# A Minibinder Against a Bacterial FAD-Binding Domain

The surface this binder covers combines helix, strand and loop. Aromatic side chains and a methionine lie along the helical part, among acidic residues, while the neighboring strand and loop are rich in lysine and arginine. The target is a bacterial FAD-binding PCMH-type domain-containing protein, and the binder has 68 residues.

Target sequence: MLQEFNYLAPKSKNELYTLLKKHAGKSRILAGGTDILVELHNHWIAPANLIDIKKIKELQGITFNDSEGLSIGATTVCIDLINDKNVKQYYPLLADAAGRIGSPQLRNRATIAGNLCTASPCADMGCSLLALGASVELGSADGVRVIPLKDFFTGPKKTQIKPHEVLQRIIVPAEMAGAKYGMRKLKRIKGHDIALVSVAMARTKSVMRAGIGSCAPTPVVTGDLSPKATVATVISAVEKVVSPIDDVRASREYRLFMTRDFVEKIYPELF

Starting binder: GEEEKKALAYVKELLLDDIRQFSDDGMSKDRIDQAINIFIKDWAKQYNFSPESVAFLKEVKKIGIKNV

This is the structural model for those sequences.
Amino acid sequence: MLQEFNYLAPKSKNELYTLLKKHAGKSRILAGGTDILVELHNHWIAPANLIDIKKIKELQGITFNDSEGLSIGATTVCIDLINDKNVKQYYPLLADAAGRIGSPQLRNRATIAGNLCTASPCADMGCSLLALGASVELGSADGVRVIPLKDFFTGPKKTQIKPHEVLQRIIVPAEMAGAKYGMRKLKRIKGHDIALVSVAMARTKSVMRAGIGSCAPTPVVTGDLSPKATVATVISAVEKVVSPIDDVRASREYRLFMTRDFVEKIYPELF
Amino acid sequence: GEEEKKALAYVKELLLDDIRQFSDDGMSKDRIDQAINIFIKDWAKQYNFSPESVAFLKEVKKIGIKNV
């Protein structure tokens, strides 16, 4: 049985910012509801207010142009990303990554922004967006700040979002449009279907990056590598940013072996 | 003991699932063998498996790789 809370559904960004400022520390954002409703049901959280952002037109939609790149509004669900023609044409890595999240029913409700805000080490969207050099836009009554996604994650299930802020869109650079890409993941089918290792890579004429999930406390990414970097150079760069653990699902050594294998398999797909 | 047998059954399932995933991803049988050798070493250490249990998992590996 859910505990009592106020349900609030602002219709504009300004109305949202006023509510977030008023109820800072006592509210939670409701978008797709796929994580927060489970937390409420299990009594892991008891916020006084749920603030539903789905009616705010300013947070909706996917746009693309050659100067700004791709903009993904906070209320964008996985299925919208998968079906968007510009995503499929210019950023197909994101459509593929979103298509691997959960089930069809989950993909109809789970938002991309919500996936990032959960900040799970194994989130597939995190490593894919990191490989594409994405940023997040955080809005509040005090203004707007844009930060690189690599700086957004601060620890397991922890981000830079302040209590009065909302992640209002995700920005993918125009210069990454048309990037060659590949991705691989190792998962266990029994139980939770959680990724043990995820690797996503993207390459343009100017840059190559690898984003890695489940091999550090947060999703991580290499620095910008030469698009001519050898596979050995890429593996070395990946090894500098990962810090895999031994746990009941897989050892550090096993995770490192699979990470190297995935980089080797993805690498030729980037040319 | 009984705890070891439960752990061994669980580990066997994971081992076969990993082999299937690696084969579906196009990993060569030699690379699958290498990956699963690491797998067996790690789980044997974690559960302190007997030599007999390790030999069993190595046989499961051989059959699993042959069947993909």
């Amino acid at each position: 049985m859910l505990q009592e809370f106020n349900y609030l559904a602002p219709k504009s960004k300004n109305e949202l910012y006023t509510l977030l400022k008023k109820h800072a520390g006592k509210s939670r954002i409701l978008a797709g509801g796929t994580d927060i409703l489970v937390e409420l049901h299990n009594h892991w959280i008891a916020p006084a207010n749920l603030i539903d952002i789905k009616k705010i037109k300013e947070l909706q939609g996917i746009t693309f142009n050659d100067s700004e790149g791709l903009s993904i509004g906070a209320t964008t669900v996985c299925i919208d990303l998968i079906n968007d023609k510009n995503v499929k044409q210019y950023y197909p890595l994101l459509a593929d990554a979103a298509g691997r999240i959960g089930s069809p029913q989950l993909r109809n409700r789970a938002t991309i922004a919500g996936n990032l805000c959960t900040a799970s080490p194994c989130a597939d969207m995190g490593c894919s967006l990191l490989a594409l050099g994405a940023s997040v836009e955080l809005g509040s009554a005090d203004g707007v700040r844009v930060i690189p996604l690599k700086d957004f994650f601060t620890g397991p299930k922890k981000t830079q979002i302040k209590p009065h802020e909302v992640l209002q869109r995700i920005i993918v650079p125009a210069e990454m449009a048309g990037a060659k890409y590949g991705m691989r993941k190792l998962k266990r089918i029994k139980g939770h279907d959680i990724a043990l290792v995820s690797v996503a890579m993207a390459r343009t004429k100017s840059v190559m990056r690898a984003g890695i999930g489940s091999c550090a406390p947060t999703p991580v990414v290499t620095g910008d590598l030469s698009p001519k970097a050898t596979v050995a150079t890429v593996i070395s760069a990946v090894e500098k940013v990962v810090s895999p653990i031994d746990d009941v699902r897989a050892s550090r050594e096993y995770r490192l072996f699979m990470t190297r294998d995935f980089v080797e398999k993805i690498y030729p797909e980037l040319f | 003991g009984e705890e070891e047998k439960k752990a061994l059954a669980y580990v066997k399932e994971l081992l076969l699932d990993d082999i299937r995933q690696f084969s579906d991803d196009g990993m060569s049988k030699d690379r699958i063998d290498q990956a699963i050798n690491i797998f067996i070493k790690d789980w044997a250490k974690q559960y302190n498996f007997s030599p007999e249990s390790v030999a069993f998992l190595k046989e499961v590996k051989k059959i699993g790789i042959k069947n993909v």

Every structure and outcome here reflects how a structure prediction model sees the interface, and none is a laboratory measurement. Each mutant is compared with the baseline, the best design so far. Residues numbered up to 68 below are the binder's, and those from 184 onward are the target's.

## Methionine 27 to aspartate

Changing methionine 27 to aspartate brings a large predicted loss. From its loop, Met27 rests against the target's Met258, whereas the mutant cannot be placed with confidence. Aspartate probably gives up a hydrophobic contact while bringing negative charge near the target's Asp261.

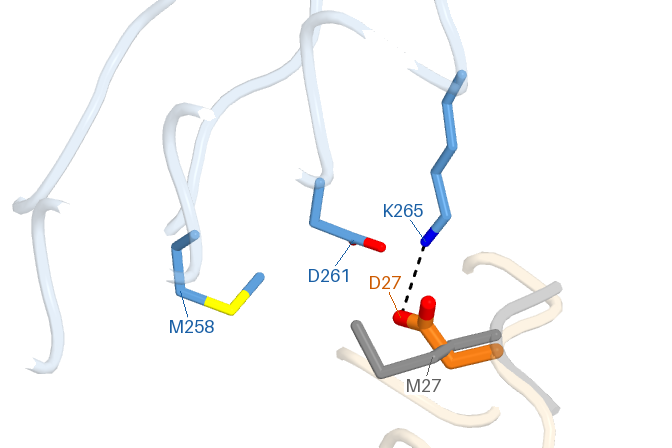
Methionine 27 to aspartate, with the old side chain gray, the new one orange, and target Met258, Asp261 and Lys265 blue. Here and below, any dashes link polar atoms that lie close in one sampled model; the text counts only contacts that most of the models share.

## Arginine 20 to tyrosine

With arginine 20 changed to tyrosine, the design scores far below the baseline. Arg20, in the first helix, only grazes the target's Ile189, and tyrosine finds no lasting partner. Elsewhere, Gln21 gains contact with Leu186 and Asp25 loses its packing against Lys265. These small shifts do not explain so large a drop.

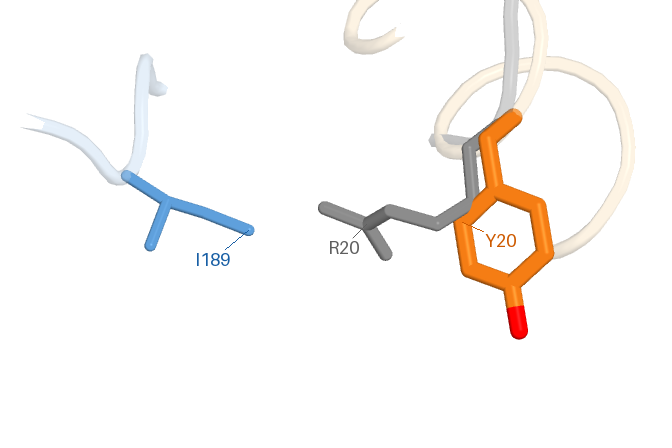
Arginine 20 to tyrosine, near target Ile189.

## Glutamate 13 to alanine

Changing glutamate 13 to alanine leaves the design behind in the prediction. In the first helix, Glu13 forms a salt bridge with the target's Lys190. Alanine still touches that lysine but cannot pair with its charge, the likely cost.

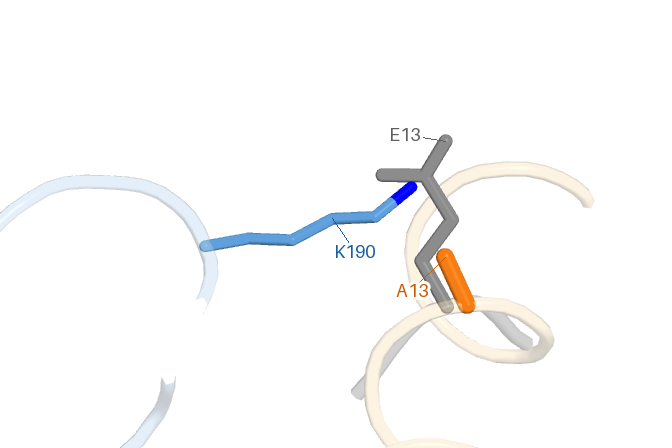
Glutamate 13 to alanine, beside target Lys190.

## Isoleucine 38 to glutamine

The isoleucine 38 to glutamine mutant is predicted to bind far more weakly. Ile38, in the second helix, lies against the target's Glu253, Tyr254 and Phe257; with glutamine, the binder's placement becomes uncertain. A polar amide is presumably a poor substitute for branched hydrocarbon against these aromatic rings.

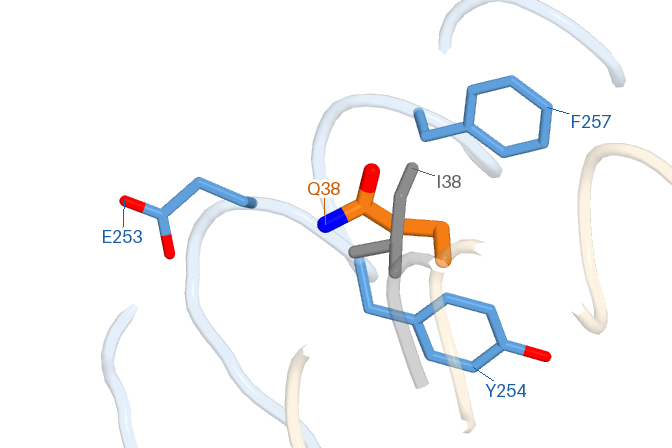
Isoleucine 38 to glutamine, with target Glu253, Tyr254 and Phe257.

## Alanine 35 to glutamate

Changing alanine 35 to glutamate puts the design far behind in the prediction. Ala35, a helical turn from Ile38, sets its methyl group against the target's Phe257. No reliable arrangement emerges for the mutant, perhaps because glutamate is too large and too charged for this hydrophobic spot.

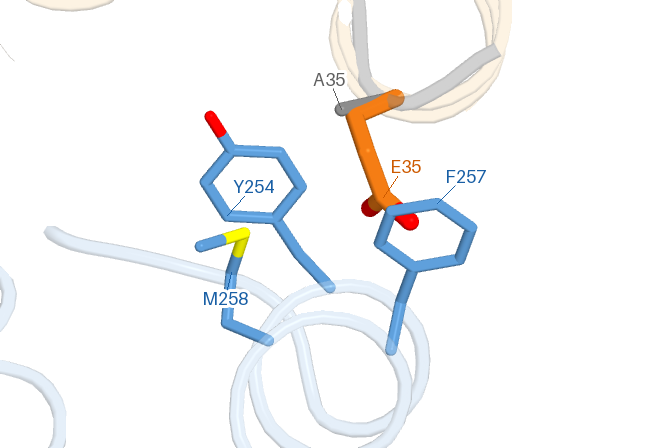
Alanine 35 to glutamate, laid onto the earlier design's pose, with target Tyr254, Phe257 and Met258.

## Tryptophan 43 to phenylalanine

Changing tryptophan 43 to phenylalanine gives a predicted gain, and this mutant becomes the baseline. Trp43, in the second helix, leans on the target's Val248. Phenylalanine only brushes Arg188, Val248 and Arg249, while Glu13 gains packing against Lys190. The smaller ring may let the binder settle better, though the contacts offer no clear explanation.

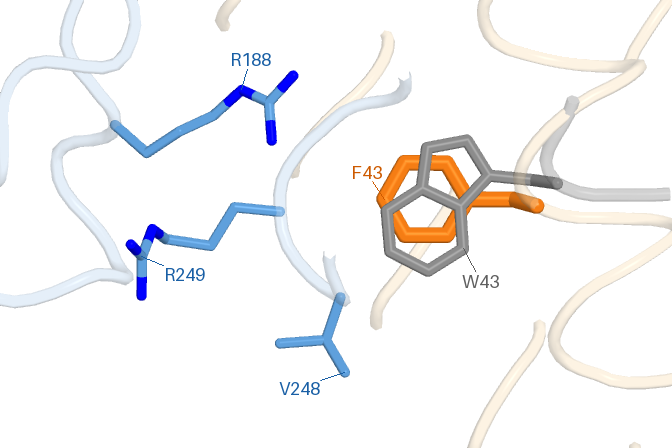
Tryptophan 43 to phenylalanine, near target Arg188, Val248 and Arg249.

## Glutamine 34 to methionine

The glutamine 34 to methionine mutant scores below the baseline. Both side chains reach from the second helix to the target's Phe257, so the contacts leave the loss unexplained. Extra hydrophobicity beside an aromatic ring does not automatically help.

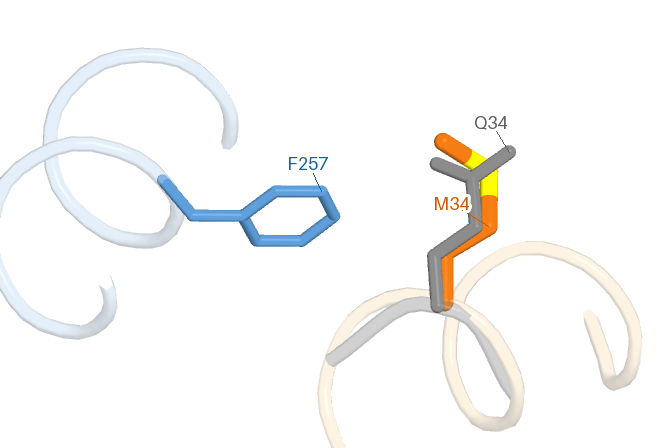
Glutamine 34 to methionine, against target Phe257.

## Phenylalanine 22 to methionine

With phenylalanine 22 changed to methionine, the design comes out ahead in the prediction, and the change is kept. Phe22, in the first helix, contacts the target's Leu186, Tyr254 and Met258. Methionine retains Tyr254 and Met258, while Gln21 picks up Leu186 and Met27 reaches Phe257. Asp18 loses packing against Arg188, and Asp25 no longer sits close to the like-charged Asp261. A flexible hydrophobic chain may fit here more easily than a rigid ring.

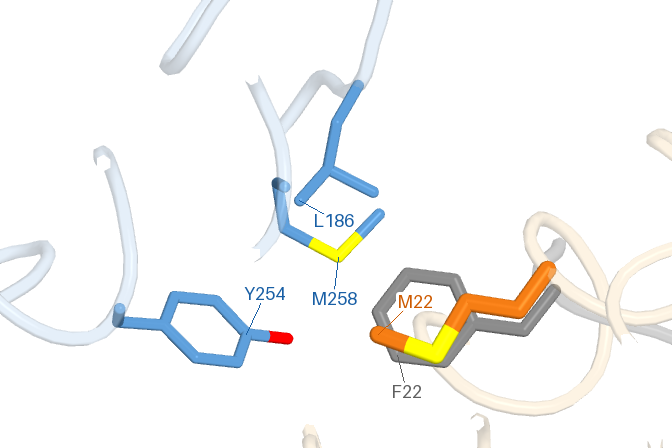
Phenylalanine 22 to methionine, with target Leu186, Tyr254 and Met258.

## Glycine 26 to serine

Changing glycine 26 to serine leaves the prediction about level, so glycine stays. Either loop residue just skims the target's Lys265. Asp25 comes near Asp261 again and Met27 loses Phe257, with no evident net cost.

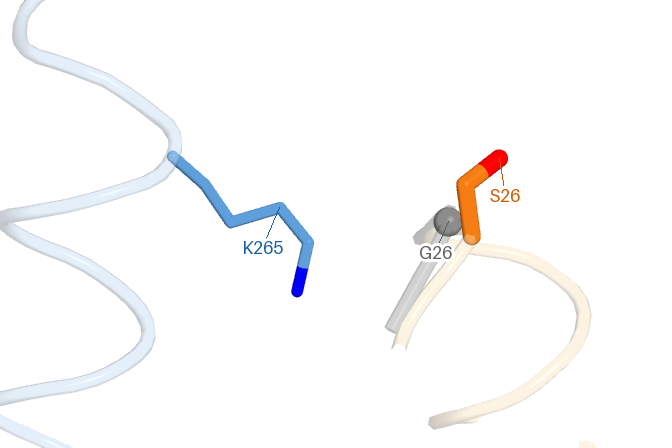
Glycine 26 to serine, near target Lys265.

## Aspartate 25 to asparagine

The aspartate 25 to asparagine mutant is predicted to bind more tightly and becomes the baseline. Asp25, in the first helix, has by now only faint contact with the target's Arg184, Lys185, Phe262 and Lys265. Asn25 nestles against Arg184 and Phe262, hydrogen-bonds to Arg184 through backbone, and also bonds to the backbone of Lys185, although Met27 loses Phe257. Unlike a carboxylate, an amide can donate hydrogen bonds, and it avoids repulsion from Asp261; both may contribute.

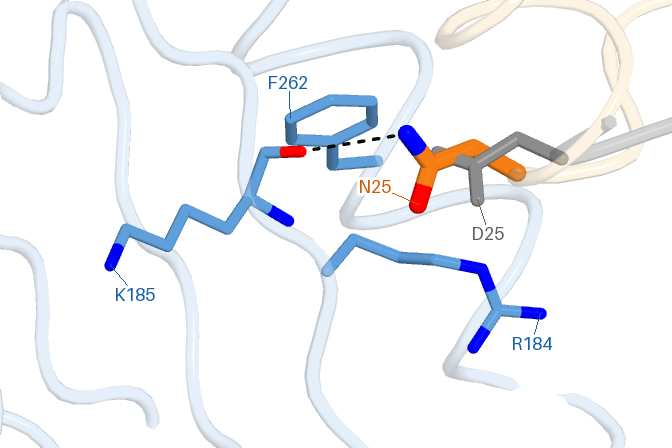
Aspartate 25 to asparagine, with target Arg184, Lys185 and Phe262.

## Serine 28 to threonine

Changing serine 28 to threonine makes little difference to the prediction and is not kept. Both loop residues lie at the limit of contact with the target's Lys265, so the extra methyl group probably has little to engage.

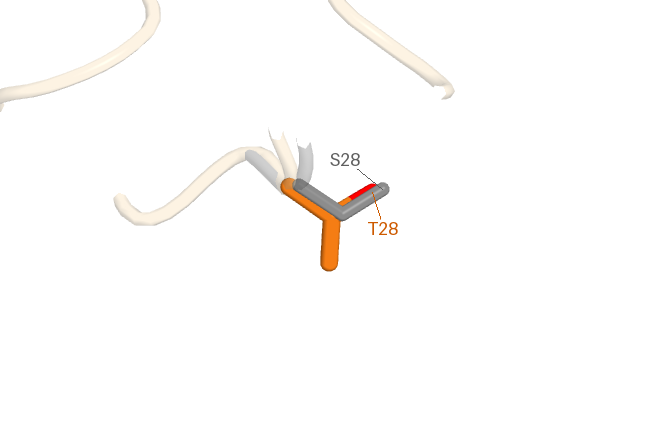
Serine 28 to threonine, with no target residue close enough to draw.

## Aspartate 17 to methionine

The aspartate 17 to methionine mutant scores about even with the baseline, which stands. In the first helix, Asp17 touches the target's Ile189, while methionine meets Arg188 instead, apparently an even trade.

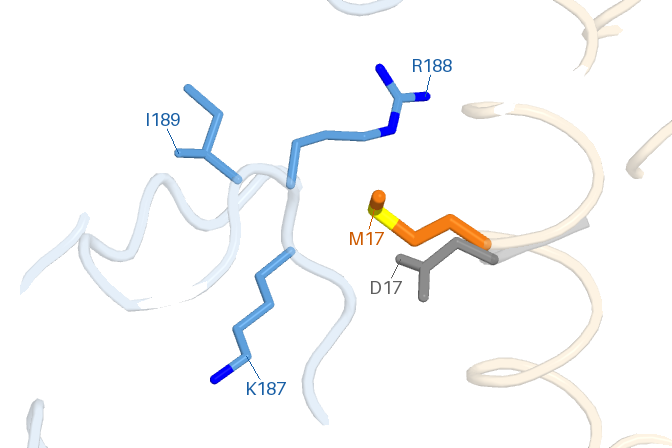
Aspartate 17 to methionine, near target Lys187, Arg188 and Ile189.

## Glutamine 34 to glutamate

Changing glutamine 34 to glutamate yields neither a predicted gain nor a loss, and glutamine remains. Contact with the target's Phe257 persists, and Glu13 regains a salt bridge with Lys190. Given the earlier methionine result, this position may prefer a polar tip, charged or neutral.

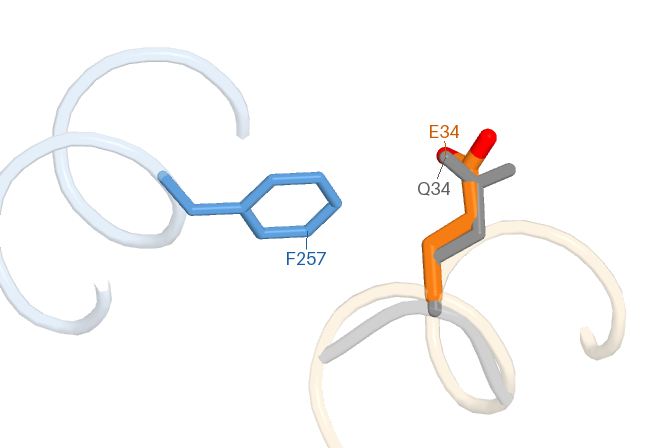
Glutamine 34 to glutamate, against target Phe257.

## Leucine 14 to valine

With leucine 14 changed to valine, the prediction holds roughly steady, and leucine stays. Leu14, in the first helix, contacts the target's Arg188 and Ile189. The shorter valine keeps only Arg188, suggesting that its neighbor contributes little here.

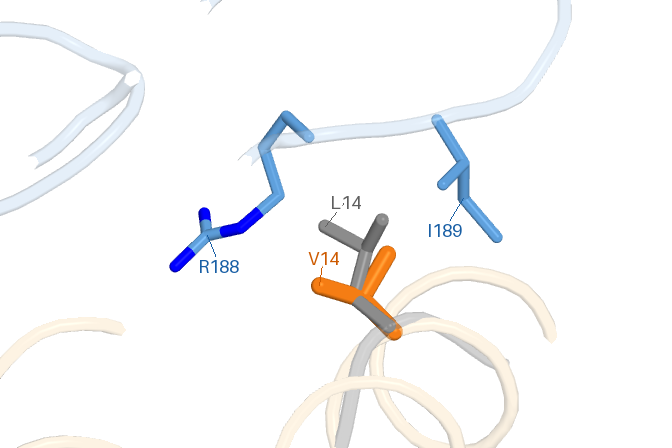
Leucine 14 to valine, with target Arg188 and Ile189.

## Arginine 31 to lysine

The arginine 31 to lysine mutant scores much like the baseline and is set aside. Arg31, in the second helix, lies against the target's Phe257 and forms salt bridges with Asp261 and Glu264, but sits near the positive Lys265. Lysine hardly reaches the ring or the acids. Relief from repulsion may offset the lost pairing.

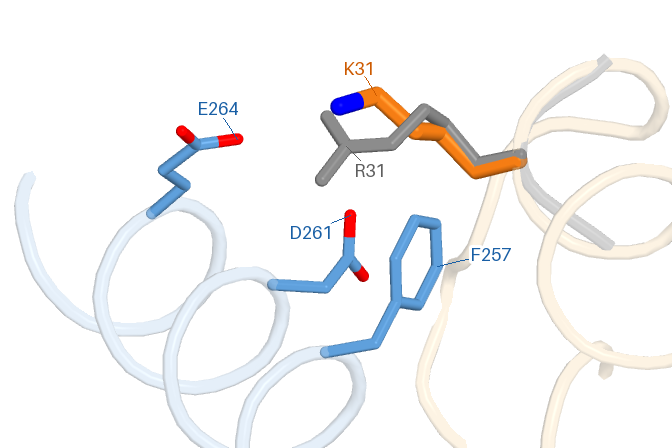
Arginine 31 to lysine, with target Phe257, Asp261 and Glu264.

## The resulting design

The best design carries tryptophan 43 to phenylalanine, phenylalanine 22 to methionine and aspartate 25 to asparagine. It comes out far ahead of the start in the prediction, with a confidently modelled interface.

Final binder: GEEEKKALAYVKELLLDDIRQMSDNGMSKDRIDQAINIFIKDFAKQYNFSPESVAFLKEVKKIGIKNV

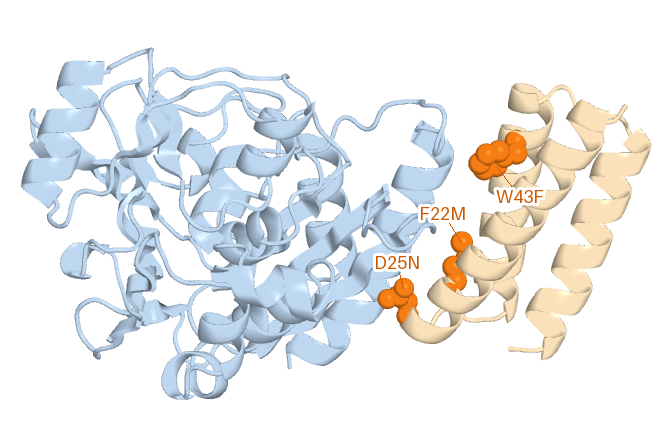
The final complex, with the target pale blue, the binder pale orange and the changed side chains as orange spheres.

## What this target wants

The predictions favor hydrophobic cover for the target's Tyr254, Phe257 and Met258, supplied by flexible methionines at binder positions 22 and 27, small Ala35 and branched Ile38. They also favor a neutral amide at 25 to hydrogen-bond with the target's strand, phenylalanine over tryptophan at 43, and an acid at 13 near Lys190. Asp18 and Lys41 form modelled salt bridges with Arg188 and Glu253, but neither is tested.

Positions 14, 17, 26, 28 and 31 tolerate the changes tried, and 34 accepts glutamine or glutamate. The predictions argue against methionine at 34, tyrosine at 20, and charged or polar replacements at 27, 35 and 38.